Client: The target is a DUF1805 domain-containing protein from Actinomycetes: MLRTVALEHRGRRVVLLDSMSQVQHDDRGHILVAASNGGVESGRIAVASGCACAVFNDAGVGKDGAGIAGLETLDTAGVPAAAVGHHSARISDGADTWENGVLTHVNEAGVRAGLSVGATVADAITRLLEATA

The starting binder is a nanobody: QVQLVESGGGLAKPGGSLRLSCVATGTDSSSSFMGWYRQAPGKDRELVAEILRGGVKRYADSVKGRFTISRDDAKNAVYLQMSDLKSEDTAVYYCNIFPVELTDTGISPSNYWGQGTRVTVSS

Backbone model:
């Protein structure tokens, strides 16, 4: 099974996923850029994976913020997380999320880690990797 | 076949205490999240408390300082100690567990709910 790694910096990989269903045991400690909605289930899966950071699609935010509820789930676990705007990147397309996604939401752990709304995913994650080196 | 067995609900007076228990059987996977939700008549189901593997806890603002969640991974169980009960705590309480199995090829998440246990707080 082929896996897409967008970047590796000092042993920490940025793993592009078309869906959170593709998370694997070896993703522990790495950064997930996933083209799934950022709902509670995606957040719970990301926490269970032991990832260092996760990026989702906001899916238009949805009723009661359902498309970004996973950001708070990750915040409870102290994990930086963000979501891209649904017009900036396609659902089910991890490469598009990485290359073209623009952050519309960031959890508090993500803010502390240097993620900011309005940044592209690639810029934000590259900066995060360089700062934590 | 996964089954969640809830216990500990019932009638309490204001200021009283109850302890809810939920034991999951039929799954080999430890749950990454365990928790309690509640639903009062005419209201939507709401999170009361959740606890992650590793012990990190989150509480609804309305119960913070009065309720304590804990888990026992060896028994696949989650508990809710409720103290200083108020009439507003009257609801059906639901156990929730979320086991996740990670493999070399993907993930198998599941989301299980108990049938509910009624808590009534009245004078």

How does it sit?

Consultant: The structures and effects described here are computed, with no experimental measurement behind them. Numbering is sequential along each chain, not by an antibody scheme.

The nanobody surrounds the target's helical Arg44. Binder Glu50 forms a salt bridge with it, Tyr37 and Asn96 hydrogen-bond to it, and Phe33 and Phe98 lie against it. CDR3 covers the target's neighbouring Ile45 and Ala48 and reaches the stretch from Ser21 to His25. CDR2 rests on target Thr76 and Ala77, with its Arg58 pairing with target Glu72.

Client: What do S32A and I107L do together?

Consultant: They are predicted to be strongly deleterious. Binder Ser32 in CDR1 only grazes target Ala48, while Ile107 in CDR3 rests against target Ser21 and Ile45. The variant has no reliable placement. Leucine's different branching may fit poorly, but neither change is isolated.

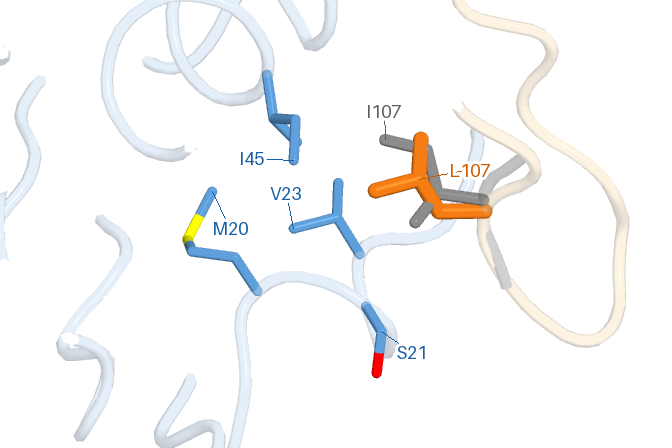
I107L is shown near target Met20, Ser21, Val23 and Ile45, with the old side chain gray, the new one orange and target residues blue. Dashes in these pictures mark polar contacts in a single prediction; the description keeps to bonds found in a majority of the models.

Client: And F98Y, in CDR3?

Consultant: The modelled interface deteriorates sharply. Binder Phe98 lies against target Glu41, Arg44 and Ile45, and with tyrosine no dependable binding mode emerges. The added hydroxyl may lack room or a hydrogen-bonding partner.

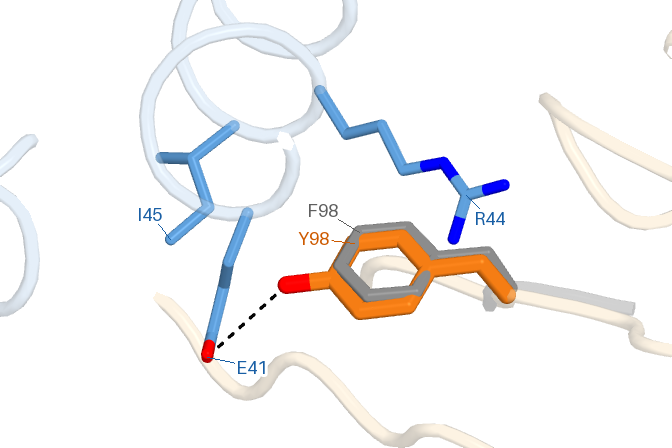
F98Y is shown with target Glu41, Arg44 and Ile45.

Client: What about F33I, in CDR1?

Consultant: It underperforms the starting design in silico by a wide margin. The binder's ring spans target Arg44, Val47 and Thr73, whereas the variant's position is uncertain. The smaller isoleucine may cover too little of that surface in this particular design.

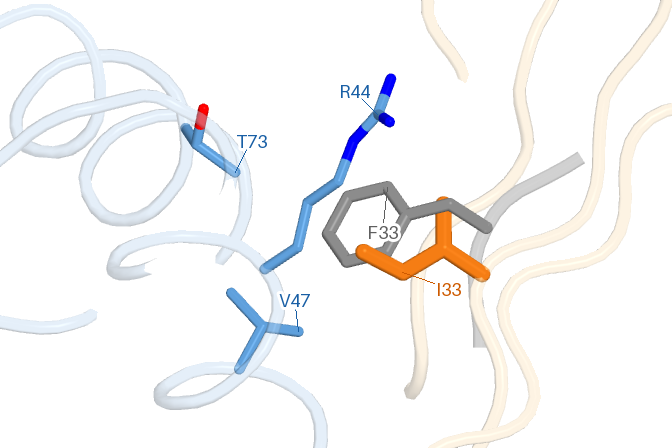
F33I is shown with target Arg44, Val47 and Thr73.

Client: How does N111D fare?

Consultant: It is predicted to be highly deleterious. Binder Asn111 in CDR3 just brushes target Arg44. An acid near arginine sounds attractive, yet the variant finds no convincing fit, and so faint a contact does not explain why.

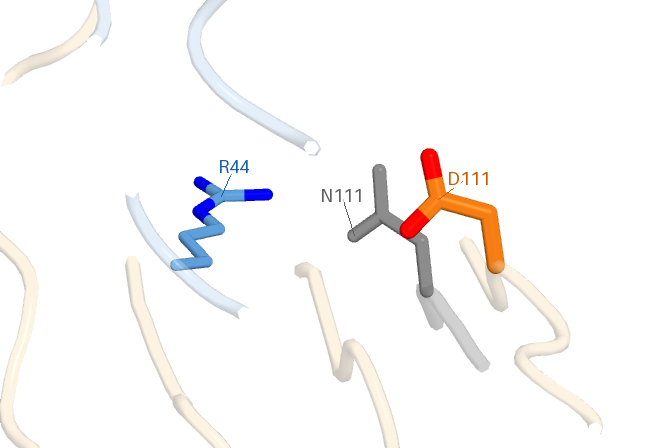
N111D is shown beside target Arg44.

Client: What happens with V100F and D104K?

Consultant: The modelled interface deteriorates severely. In CDR3, Val100 sits against target Ala48, and Asp104 has a backbone hydrogen bond with target Gln24. Neither new residue can be placed with confidence. A ring could crowd the helix, though the charge reversal may equally be responsible.

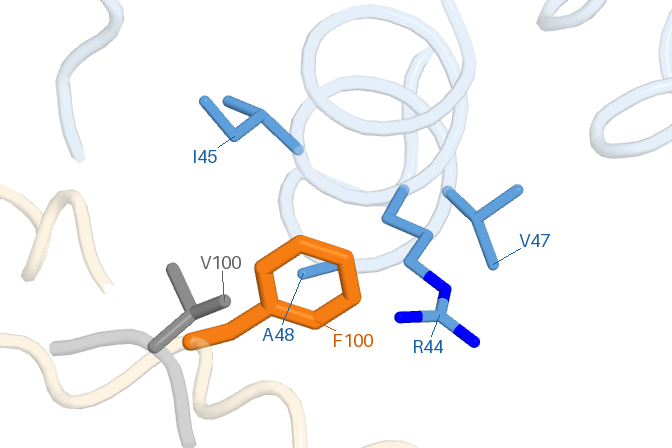
V100F is overlaid on the earlier pose, with target Arg44, Ile45, Val47 and Ala48.

Client: And S32D?

Consultant: This variant outperforms the starting design in silico and becomes the running best. Where binder Ser32 hardly reaches target Ala48, aspartate makes real contact. Alanine offers no charge to pair with, so the extra reach may be what helps.

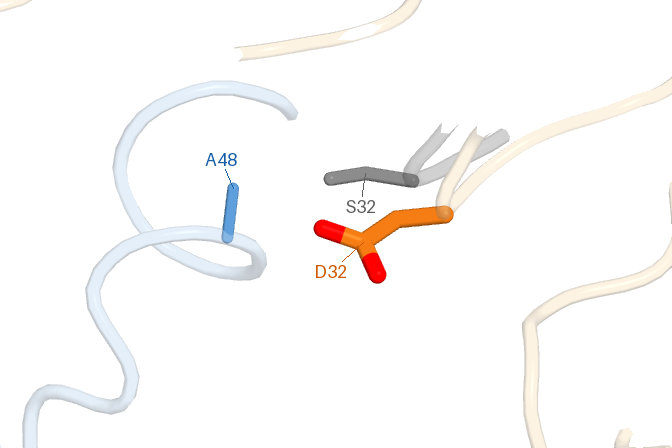
S32D is shown beside target Ala48.

Client: What about L102G with T103P?

Consultant: The pair is predicted to be strongly deleterious. In CDR3, Leu102 nestles among target Val23, His25 and Ser49, and Thr103 hydrogen-bonds to target His25, backbone to backbone. The variant has no settled pose. Glycine removes the hydrophobic side chain, while proline lacks an amide hydrogen and restricts the backbone, so either could disrupt this segment.

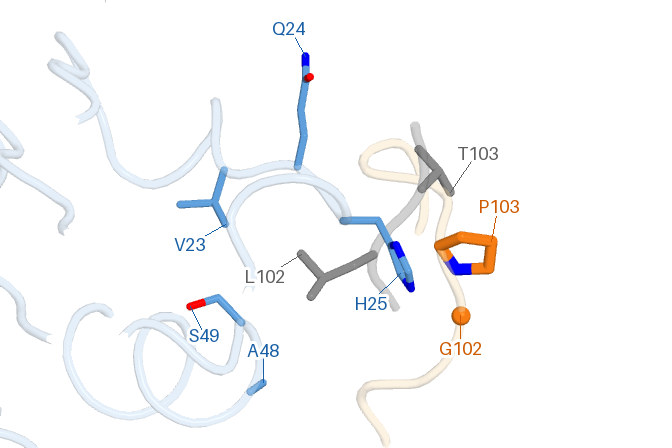
L102G and T103P are overlaid on the earlier pose, with target Val23, Gln24, His25, Ala48 and Ser49.

Client: How does I107A compare?

Consultant: The modelled interface improves, and the change joins S32D in the running best. Binder Ile107 at this point touches target Ser21, Val23 and Ile45. Alanine gives up Ile45 but keeps the others and adds hydrogen bonds between its backbone and theirs. The smaller side chain probably lets the main chains approach. Binder Val100 also picks up target Ile45, although binder Asp104 now lies near the like charge of target Asp26.

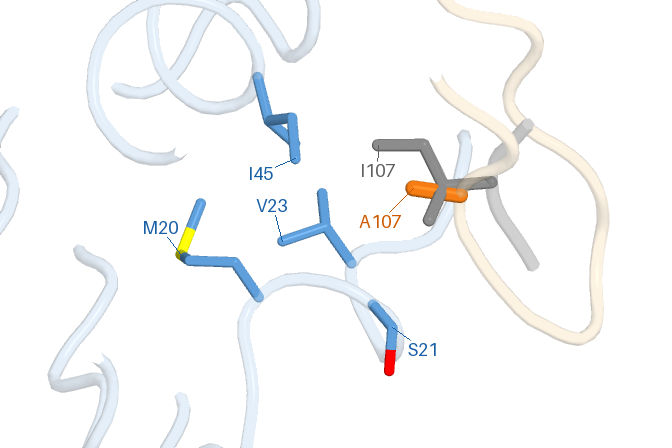
I107A is shown with target Met20, Ser21, Val23 and Ile45.

Client: What do V56A and K57T do in CDR2?

Consultant: Together they are predicted to be beneficial, and both enter the running best. Binder Ala56 keeps the contact valine has with target Thr76. Lys57 has no lasting target contact, while threonine lightly touches Thr76. Shorter side chains may sit more easily against this helix, but the credit cannot be divided.

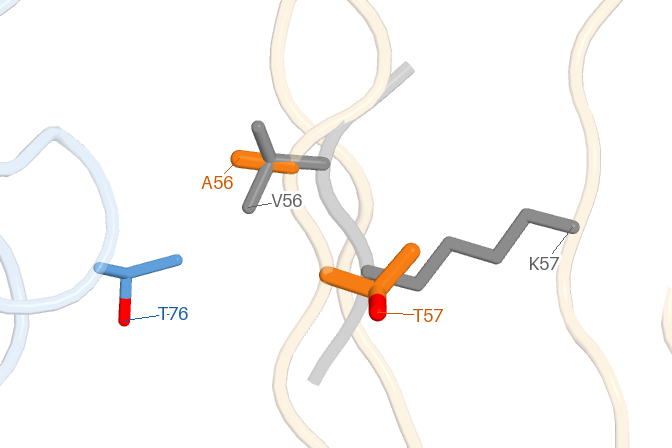
V56A and K57T are shown beside target Thr76.

Client: And S29G, in CDR1?

Consultant: It is predicted to be neutral and is not carried forward. Neither serine nor glycine at this binder position consistently meets the target. Elsewhere, binder Ala107 loses its packing against target Ser21, at no evident cost.

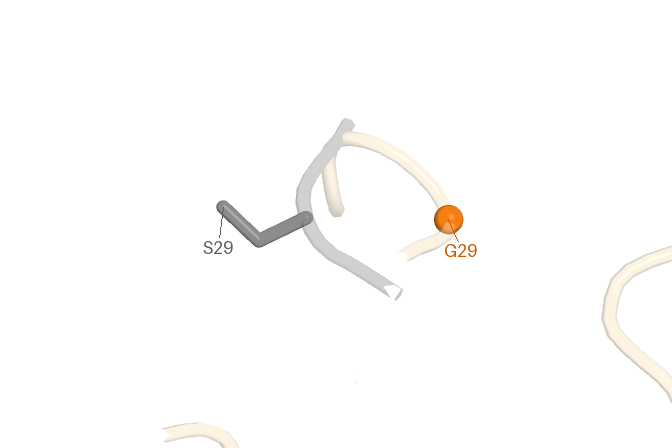
S29G is shown with the old binder overlaid on the new pose and no target residue near enough to draw.

Client: What about F33I now, combined with T105S?

Consultant: The modelled interface holds about level, so the running best stands. Binder Ile33 keeps target Arg44 and Val47 but loses Thr73, and the salt bridge from binder Glu50 to Arg44 disappears. In CDR3, Ser105 skims target Gln24 just as threonine does. The earlier cost of F33I thus depends on context. The accumulated changes may cushion it, though T105S could also contribute.

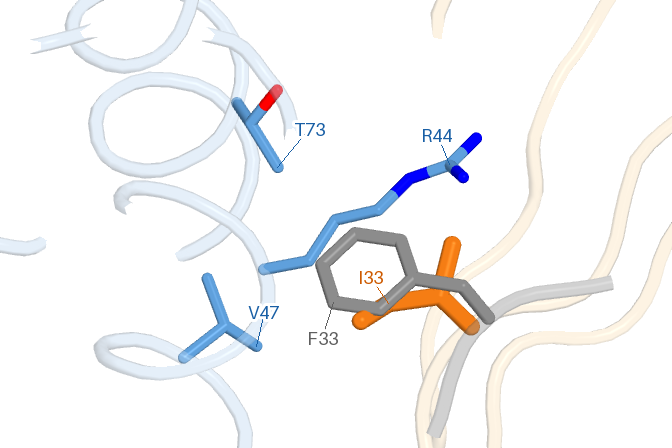
F33I is shown with target Arg44, Val47 and Thr73.

Client: How does D104S fare?

Consultant: It greatly underperforms the running best in silico. Binder Asp104 has its backbone hydrogen bond with target Gln24 and sits near target Asp26. Serine should relieve that repulsion, yet the variant cannot be positioned reliably. The contacts do not explain this, although aspartate might help shape the loop.

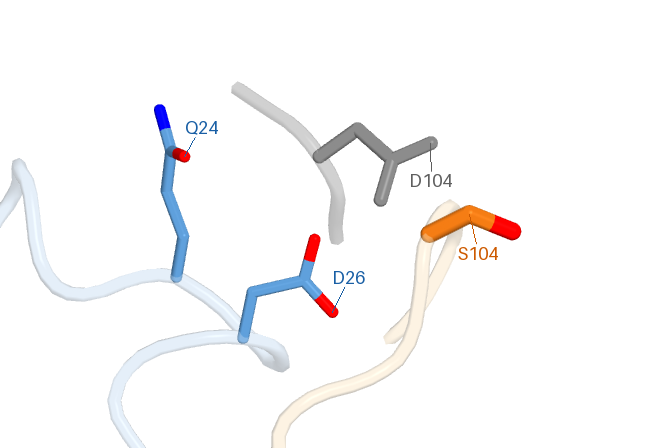
D104S is overlaid on the earlier pose, with target Gln24 and Asp26.

Client: And L102F together with D104S?

Consultant: The modelled interface again deteriorates sharply, leaving no trustworthy pose. A ring replaces the binder leucine lying among target Val23, His25 and Ser49. Since D104S alone is predicted to be so costly, we learn only that phenylalanine does not rescue it.

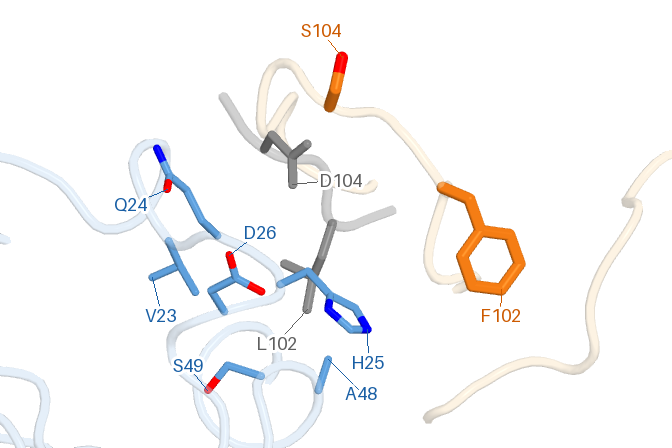
L102F and D104S are overlaid on the earlier pose, with target Val23, Gln24, His25, Asp26, Ala48 and Ser49.

Client: What happens with F33E and F98Q?

Consultant: They are predicted to be severely deleterious. In the running best, binder Phe33 covers target Arg44, Val47 and Thr73, and Phe98 meets target Glu41 and Arg44. With both made polar, no clear binding mode remains. This suggests that nonpolar cover around Arg44 matters, without showing which change costs more.

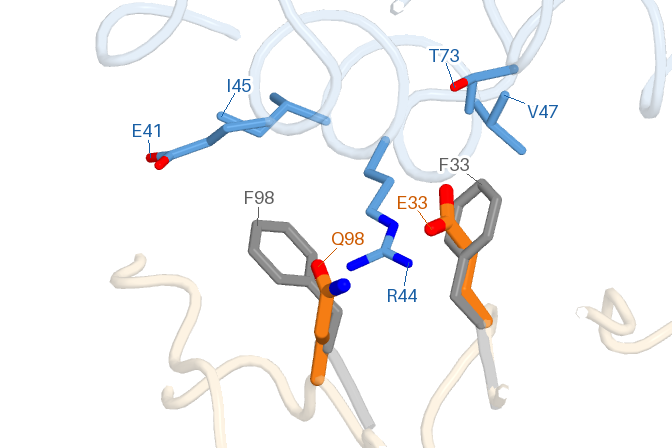
F33E and F98Q are overlaid on the earlier pose, with target Glu41, Arg44, Ile45, Val47 and Thr73.

Client: What about L102V and G106T?

Consultant: This variant underperforms badly in silico, and its placement is uncertain. Valine shortens binder Leu102's reach toward target Val23, His25 and Ser49. Binder Gly106 runs lightly along target Ser21 to Gln24, where threonine could add crowding or restrict the loop. Either might account for the loss.

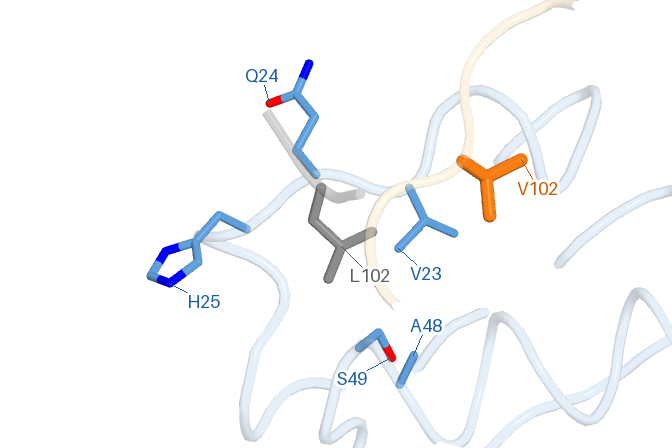
L102V is overlaid on the earlier pose, with target Val23, Gln24, His25, Ala48 and Ser49.

Client: Which design comes out best overall?

Consultant: The one carrying S32D, V56A, K57T and I107A. It far outperforms the starting design in silico, with a confidently predicted interface. Its sequence is: QVQLVESGGGLAKPGGSLRLSCVATGTDSSSDFMGWYRQAPGKDRELVAEILRGGATRYADSVKGRFTISRDDAKNAVYLQMSDLKSEDTAVYYCNIFPVELTDTGASPSNYWGQGTRVTVSS

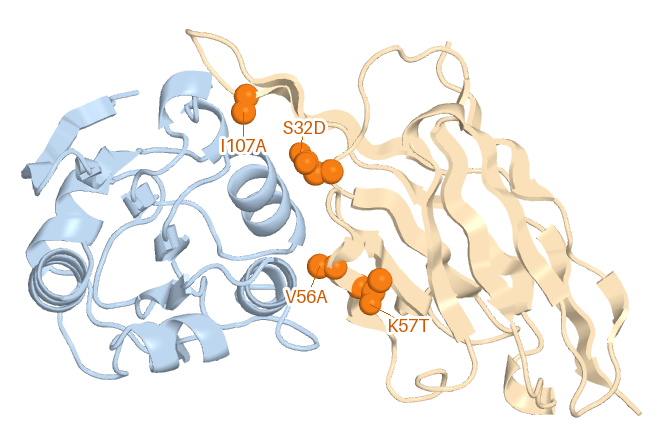
The whole final complex is shown with the target pale blue, the binder pale orange and side chains differing from the start as orange spheres.

Client: So what does this target want from a binder?

Consultant: The predictions favor surrounding target Arg44 with polar partners, here binder Tyr37, Glu50 and Asn96, and with nonpolar cover. Phenylalanine is preferred at binder position 98, while position 33 accepts isoleucine in one context. Binder Val100 and Pro109 provide hydrophobic contact with target Ile45, and Asp32 reaches target Ala48.

Along target Ser21 to His25, they favor close backbone pairing through binder Thr103 and a small residue at 107. Asp104 is worth keeping despite the nearby like charge. So is Leu102, though it is only ever replaced alongside another change. In CDR2, the favored design sets Leu52 and the compact Ala56 and Thr57 pair by target Thr76, and keeps Arg58 paired with target Glu72.

The changes to avoid, on these predictions, are tyrosine at binder position 98, aspartate at 111, serine at 104, and making both 33 and 98 polar. Added bulk in CDR3 and proline at 103 also warrant caution, though that evidence comes only from paired changes.